Q: A leucine on a helix of the target, beside a strand with backbone free to pair, marks the site for this 94-residue minibinder. The target is a DUF3515 domain-containing protein from Intrasporangiaceae, possibly just one domain of it.

Target sequence: MLSACTHAPEVALAPQASAPVCASAAWPASVSGNTRAATQPEDPSVAAWGDPAIIARCGMDPLAPTTQDCVTVDGVDWVVRPLSDGSAATTYGRDPAIEVLAPGTYGAVPLLLPAFTAVARSLPANGRHCS

Starting binder: QLTLKFSKIDAEEFKKLLKEGILEFLKEEGEKIDEKYLEKELEEYVKFVEEYKNTKNPTYKAFKLPLKSGDELEVFVKVKNGNIEVFLFLHGYQ

Folding the sequences together gives this model.
Amino acid sequence: MLSACTHAPEVALAPQASAPVCASAAWPASVSGNTRAATQPEDPSVAAWGDPAIIARCGMDPLAPTTQDCVTVDGVDWVVRPLSDGSAATTYGRDPAIEVLAPGTYGAVPLLLPAFTAVARSLPANGRHCS
Amino acid sequence: QLTLKFSKIDAEEFKKLLKEGILEFLKEEGEKIDEKYLEKELEEYVKFVEEYKNTKNPTYKAFKLPLKSGDELEVFVKVKNGNIEVFLFLHGYQ
């Protein structure tokens, strides 16, 4: 029996997690119908939803220039990367960036990204765009 | 969930077929929407598709449509190289 340990996912803080824009990140109340879940540690720059958890981190260093796997969602550019058990999406052209990790059970990660548009738009743009 | 695909389609035909697809999907799910409201929203989908018809990278826009039951229809419109995909997700009232 899995214990009642709905053990909060462990999340490493991003390099710029303490940036003011990340400290005030306005994470959505839900993502694709999944409500907030706790994380270890709890930090304003980190949020999680559902089980298995969708995890977001604010404060990533900006991505190097790339044309691979770049998508635009509600006017925000993201680079999507497959993982062994899901996908990662990182804002492109923002400094600091946010990274969203989604288990594969949630389907295609671009369909989750509209929930993060407000947080992403709060991040300073660095002039790079998907092309 | 349902996915609709369109290629080489003008705006009026896209609007008509998307409306029919949404209404058929909702009917099969036992749901209803204010059709005047849907017509207004369809104009926004057409504007998005026309603005991005030549985009090379996948470009998405999300819309949320309240239904008469209190449920919500989520509509994602994706455009890439003139091809349109529309993803429909029905979310129940909680």

How do the two meet?

A: All structures and binding effects here are computed predictions, and none is measured. That leucine, target Leu111, is surrounded by binder Tyr60, Phe76, Phe87 and Phe89. Binder Pro58 and Tyr60 form backbone hydrogen bonds with the target strand at Thr72, and the pairing extends to target Asp74. Each step mutates the template, meaning the best design so far.

Q: What happens with P58V+A62I+F76Y+F87M?

A: The variant underperforms badly in silico. In the template, loop residue Pro58 rests against target Val71, while strand residues Ala62, Phe76 and Phe87 cover target Leu111 and Pro114 between them. The variant has no reliable placement on the target, so its contacts are unknown and no single mutation can be blamed.

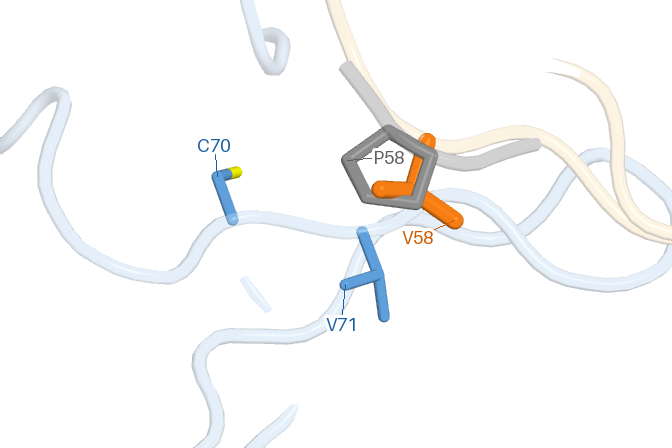
P58V near target Cys70 and Val71, with the variant laid onto the template's pose, the old side chain gray, the new one orange and target residues blue. Here and below, any dashes link polar atoms that lie close in one sampled model; some don't hold up in repeat predictions, and the text doesn't count them.

Q: And Y60E+K61Q+A62Q+Q94P?

A: Predicted affinity falls steeply, and the starting design remains the template. Tyr60, on the binder's second strand, lies against target Val73, Pro110 and Leu111. Binder Lys61 only grazes target Asp74, Ala62 meets target Pro114, and terminal Gln94 has no lasting contact. Glutamate plausibly suits the tyrosine's nonpolar surroundings poorly, but four mutations and no dependable pose leave the cause open.

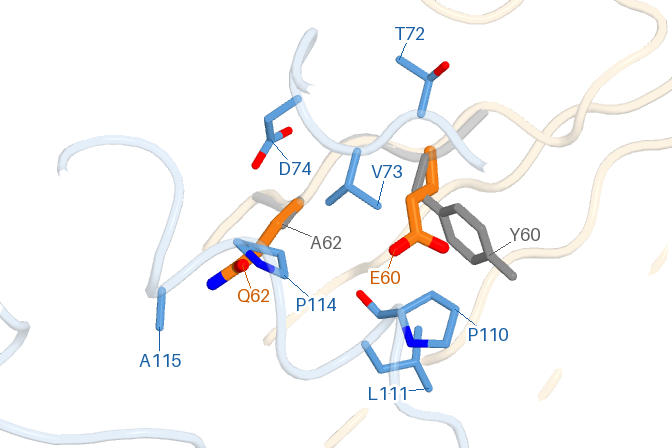
Y60E and A62Q laid onto the template's pose, near target Val73, Asp74, Pro110, Leu111 and Pro114.

Q: What does A62S do alone?

A: It gives a predicted gain and enters the template. Serine keeps alanine's backbone hydrogen bond to target Asp74 and its packing against Pro114, and adds a side-chain hydrogen bond to Asp74. A small hydroxyl group seems well suited to a spot between an acid and a proline ring.

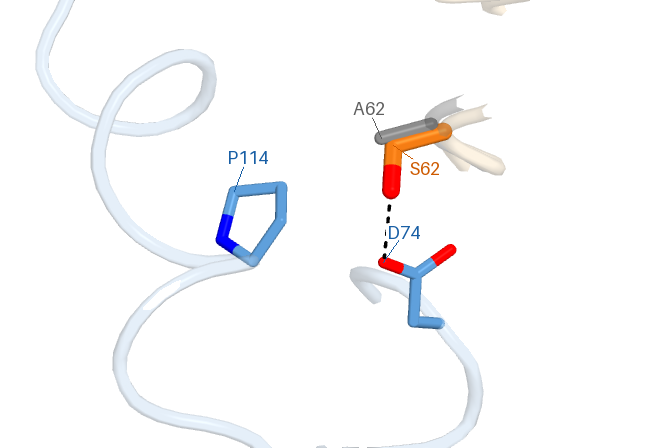
A62S beside target Asp74 and Pro114.

Q: How does N57Q fare, in the loop before the binder's second strand?

A: It is predicted to impair binding, so Asn57 stays. Asparagine hydrogen-bonds to target Thr72, whereas glutamine loses that bond and leans on target Cys130. The extra methylene probably carries the amide out of position.

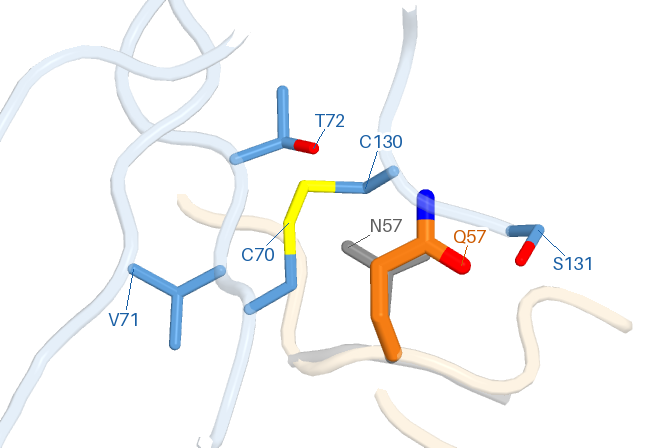
N57Q with target Cys70, Val71, Thr72, Cys130 and Ser131.

Q: Y60H exchanges one aromatic ring for another. What follows?

A: A large predicted loss, and the template keeps its tyrosine. Tyr60 pairs through its backbone with target Thr72 and Asp74 while its ring covers Val73, Pro110 and Leu111. With histidine, the binder can no longer be placed with confidence. This mutation comes alone, so the side chain itself matters, and a smaller, more polar ring probably fills that nonpolar patch poorly.

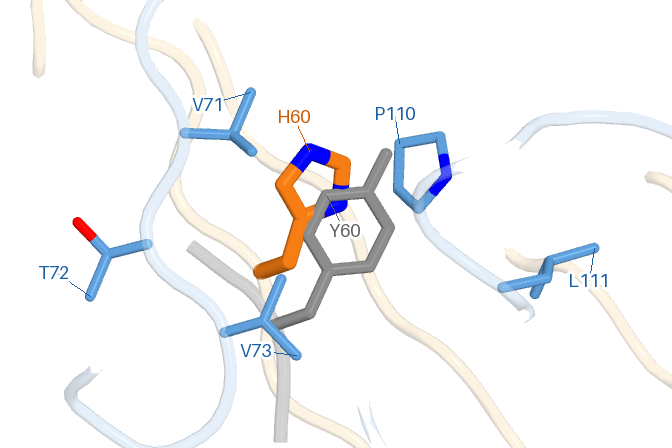
Y60H among target Val71, Thr72, Val73, Pro110 and Leu111.

Q: What of F87W, on the binder's fourth strand?

A: It underperforms in silico, and Phe87 remains. Both rings lie against target Leu111, so the contacts do not explain the difference. The larger indole may fit less easily among the binder's other rings around that leucine.

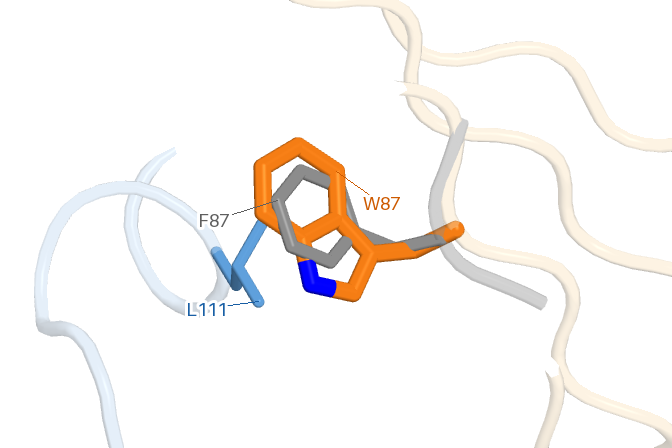
F87W against target Leu111.

Q: What about N57P?

A: The modelled interface deteriorates sharply. Proline touches target Cys130 and Ser131, and binder Tyr60 picks up target Val71, but the hydrogen bond from position 57 to Thr72 disappears. Proline has no polar side chain to replace it and also restricts the backbone, which may explain why it does worse than glutamine.

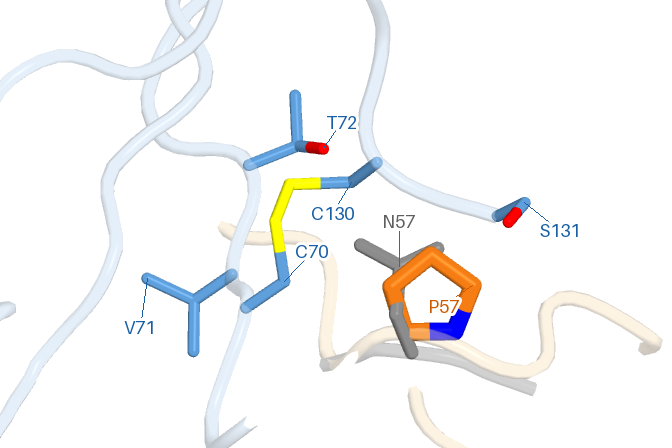
N57P near target Thr72, Cys130 and Ser131.

Q: And N57H?

A: Predicted affinity rises, and His57 joins Ser62 in the template. Histidine retains the hydrogen bond to target Thr72 while settling against Cys70, Val71 and Cys130. Its flat ring with polar nitrogens appears to do both jobs, where glutamine and proline trade the bond for packing.

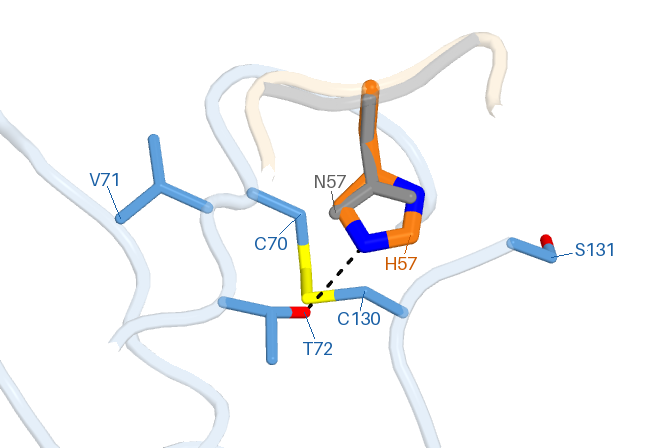
N57H beside target Cys70, Val71, Thr72 and Cys130.

Q: How does Y45F+H57T+S62A+F76Y compare with that template?

A: It brings a predicted loss and is set aside. Thr57 still meets target Val71 and Cys130 but gives up Cys70 and the bond to Thr72, and Ala62 lacks serine's side-chain bond to target Asp74. Binder Tyr76 covers target Leu111 and Pro114 as phenylalanine does, while position 45, in the binder's second helix, has no regular contact either way. Binder Tyr93 newly reaches target Ser32 and Leu112. The missing hydrogen bonds are a plausible cause, consistent with the single mutations at 57 and 62, though this step cannot apportion the loss.

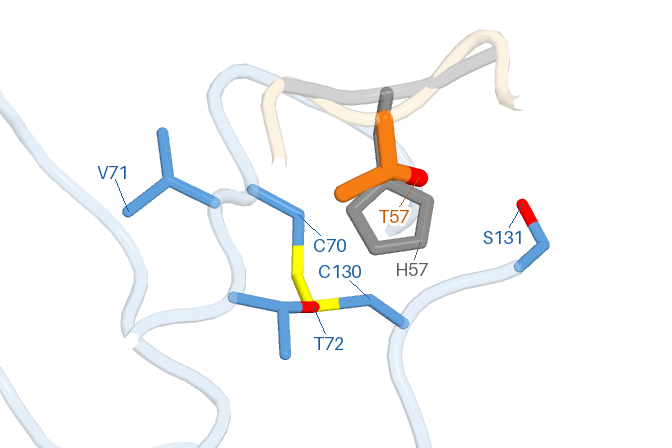
H57T with target Cys70, Val71, Thr72 and Cys130.

Q: What does H91F do, further along the binder's fourth strand?

A: Predicted affinity stays about level, and the template is unchanged. His91 has no consistent contact, while phenylalanine reaches target Ser32. A nonpolar ring presumably gains little from a small polar residue at the edge of the site.

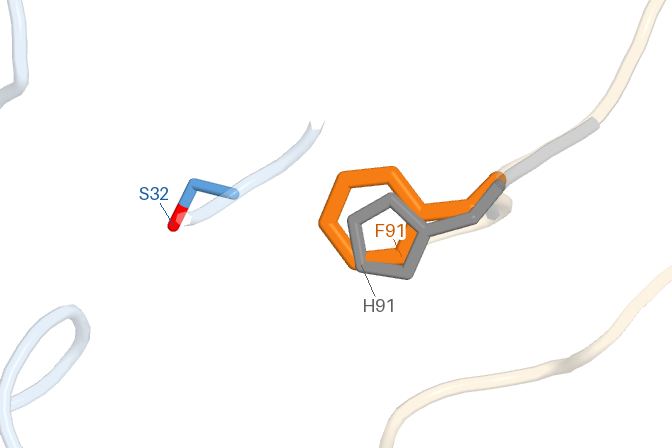
H91F next to target Ser32.

Q: And Y60P+S62Q+F76W+F89L?

A: The combination is predicted to impair binding severely and is dropped. It alters binder Tyr60, Phe76 and Phe89, all neighbors of target Leu111, along with the serine bonded to target Asp74. No trustworthy pose emerges. Proline lacks both the aromatic ring and the backbone amide hydrogen used in strand pairing, which makes Y60P a suspect, but any of the four could contribute.

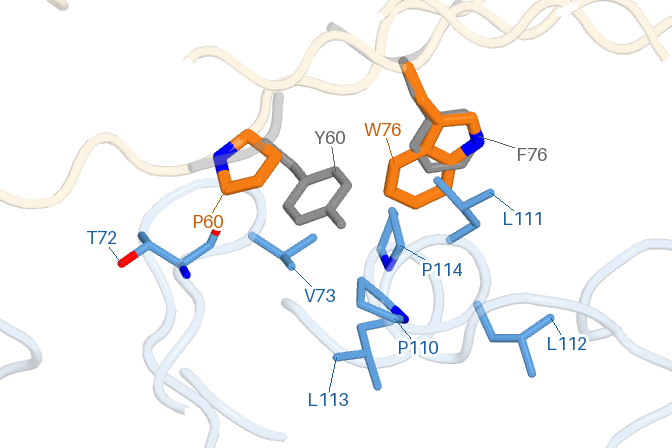
Y60P and F76W laid onto the template's pose, near target Thr72, Val73, Pro110, Leu111 and Pro114.

Q: What comes of L17K+T55S+L65A+F76I?

A: It outperforms the template in silico, and all four mutations are carried forward. Binder positions 17, 55 and 65, in the first helix, a loop and the second strand, have no persistent target contact before or after. On the third strand, Ile76 keeps phenylalanine's contact with target Leu111 but lets go of Pro114. Binder Tyr60 gains target Val71, and Ser62 loses its side-chain bond to target Asp74. These contacts do not clearly explain the gain. Isoleucine might let the cluster around Leu111 settle differently, or the other mutations might help the binder's fold, but none is isolated.

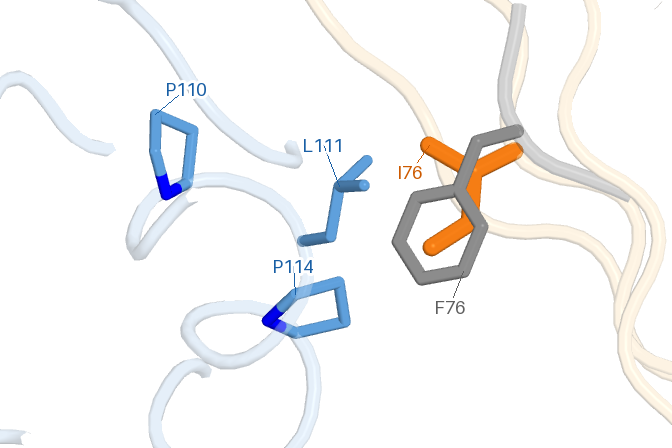
F76I near target Pro110, Leu111 and Pro114.

Q: How does this template respond to Y60K?

A: Predicted affinity falls a long way, so Tyr60 stays. The binder shifts to a different pose, where lysine touches target Thr72 and keeps the backbone pairing there. The bond to target Asp74 and the tyrosine's packing against Val71, Val73, Pro110 and Leu111 are gone. A flexible, charged chain seems a poor substitute for a broad ring bridging the target's strand and helix.

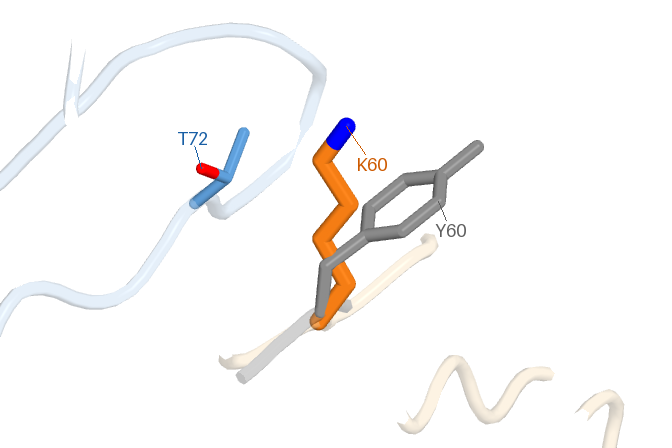
Y60K beside target Thr72, with the old binder laid onto the new pose.

Q: What about P58I, back in the loop?

A: The modelled interface deteriorates, and proline is retained. Isoleucine makes the same contact with target Val71 and the same backbone bond to Thr72. Binder Ser62 even regains its side-chain bond to target Asp74, and His91 meets target Ser32, so lost contacts are not the explanation. Proline's rigidity may help hold the loop in shape for pairing.

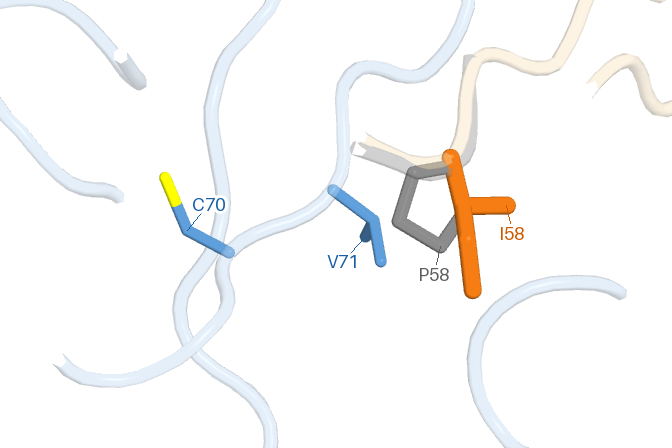
P58I near target Cys70 and Val71.

Q: What does H91F do on this template?

A: It again performs about the same in silico and is not adopted. Phenylalanine touches target Ser32 and Gly33, where histidine has no stable partner, and the side-chain bond from binder Ser62 to target Asp74 returns. Extra contacts evidently need not add predicted affinity.

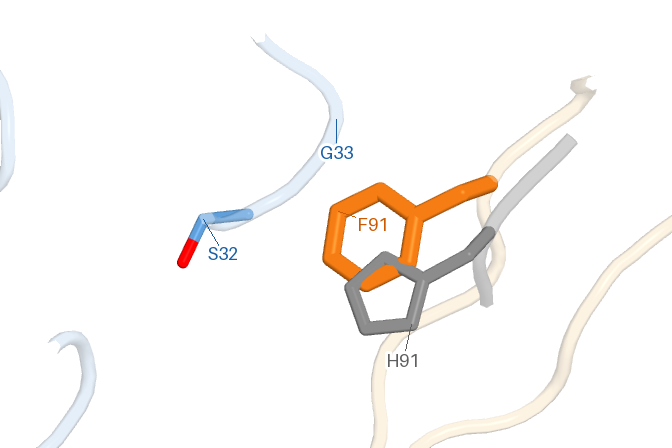
H91F alongside target Ser32 and Gly33.

Q: And E74Q, on the binder's third strand?

A: The prediction is essentially unchanged, so binder Glu74 stays. Glutamate and glutamine both just brush target Pro114, which suggests that the charge here matters little to the interface.

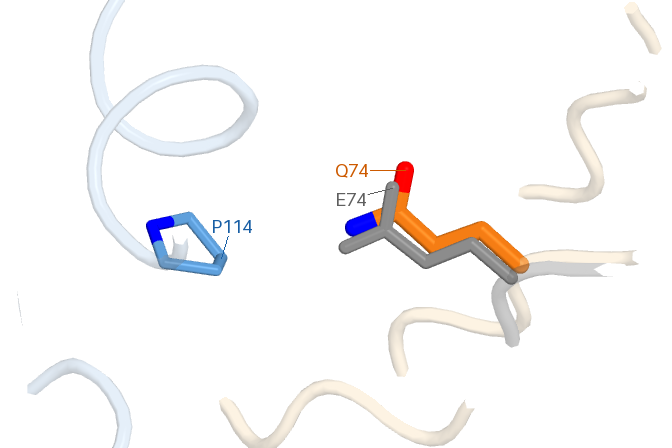
E74Q near target Pro114.

Q: What is the result of S62L+E74A+I76A+F87L?

A: A heavy predicted loss, and the template stands. Binder Leu62 still meets target Pro114 but loses the backbone bond to Asp74, and binder Ala74 loses its faint touch on Pro114. Ala76 and Leu87 only skim target Leu111, and binder Tyr60 comes away from it too. Smaller side chains probably loosen the enclosure around that leucine while bulk at 62 disturbs the pairing, though these effects cannot be separated.

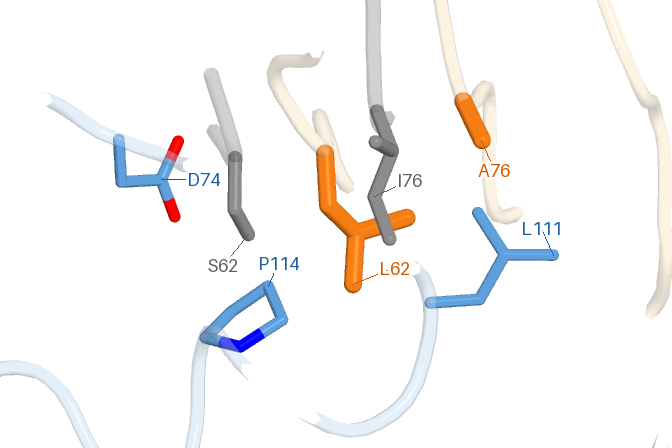
S62L and I76A with target Asp74, Leu111 and Pro114.

Q: How does D71N fare?

A: Predicted binding holds roughly steady, and the mutation is not kept. Binder position 71, on the third strand, has no sustained target contact as aspartate or asparagine, so removing its charge probably changes little that the target encounters.

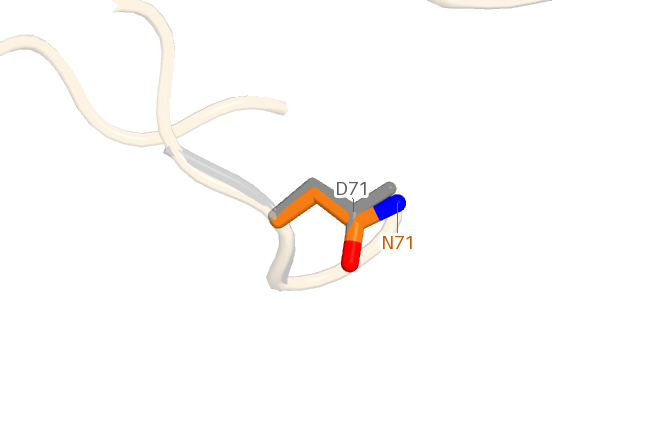
D71N on the binder, with no target residue close enough to be drawn.

Q: Which design comes out best overall?

A: It is the template carrying L17K+T55S+N57H+A62S+L65A+F76I, which far outperforms the starting binder in silico and has a confidently modelled interface.

Final binder: QLTLKFSKIDAEEFKKKLKEGILEFLKEEGEKIDEKYLEKELEEYVKFVEEYKNSKHPTYKSFKAPLKSGDELEVIVKVKNGNIEVFLFLHGYQ

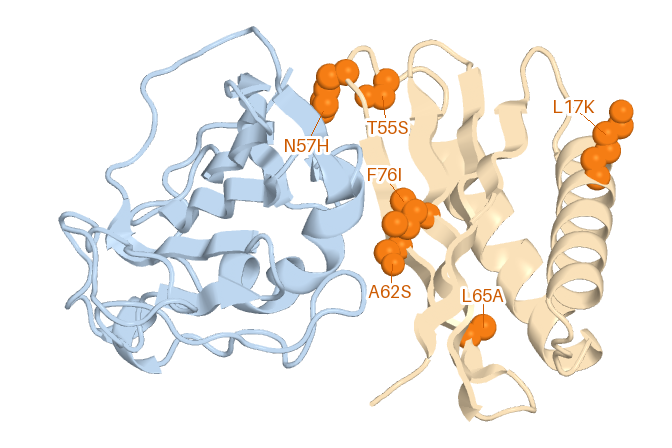
The whole final complex, with the target pale blue, the binder pale orange and side chains that differ from the start as orange spheres.

Q: So what does this target want from a binder?

A: The predictions favor a binder strand paired with the target's backbone at Thr72 and Asp74, beside a nonpolar cluster around target Leu111. Binder Tyr60 links the two, spreading its ring over target Val71, Val73, Pro110 and Leu111, and binder Ile76, Phe87 and Phe89 complete the cluster. Leading into the strand, the favored residues are histidine at 57, which both packs and hydrogen-bonds to target Thr72, and rigid proline at 58, followed by Thr59 resting on that same threonine. Position 62 does best with a small side chain, serine ahead of alanine.

The predictions argue against histidine or lysine at 60, side chains at 57 that abandon the Thr72 bond, isoleucine at 58 and tryptophan at 87. Bulk at 62 and alanine at 76 with leucine at 87 also look unfavorable, though only combined mutations show this. Adding phenylalanine at binder position 91 or neutralizing the binder's acids at 71 or 74 brings no predicted gain.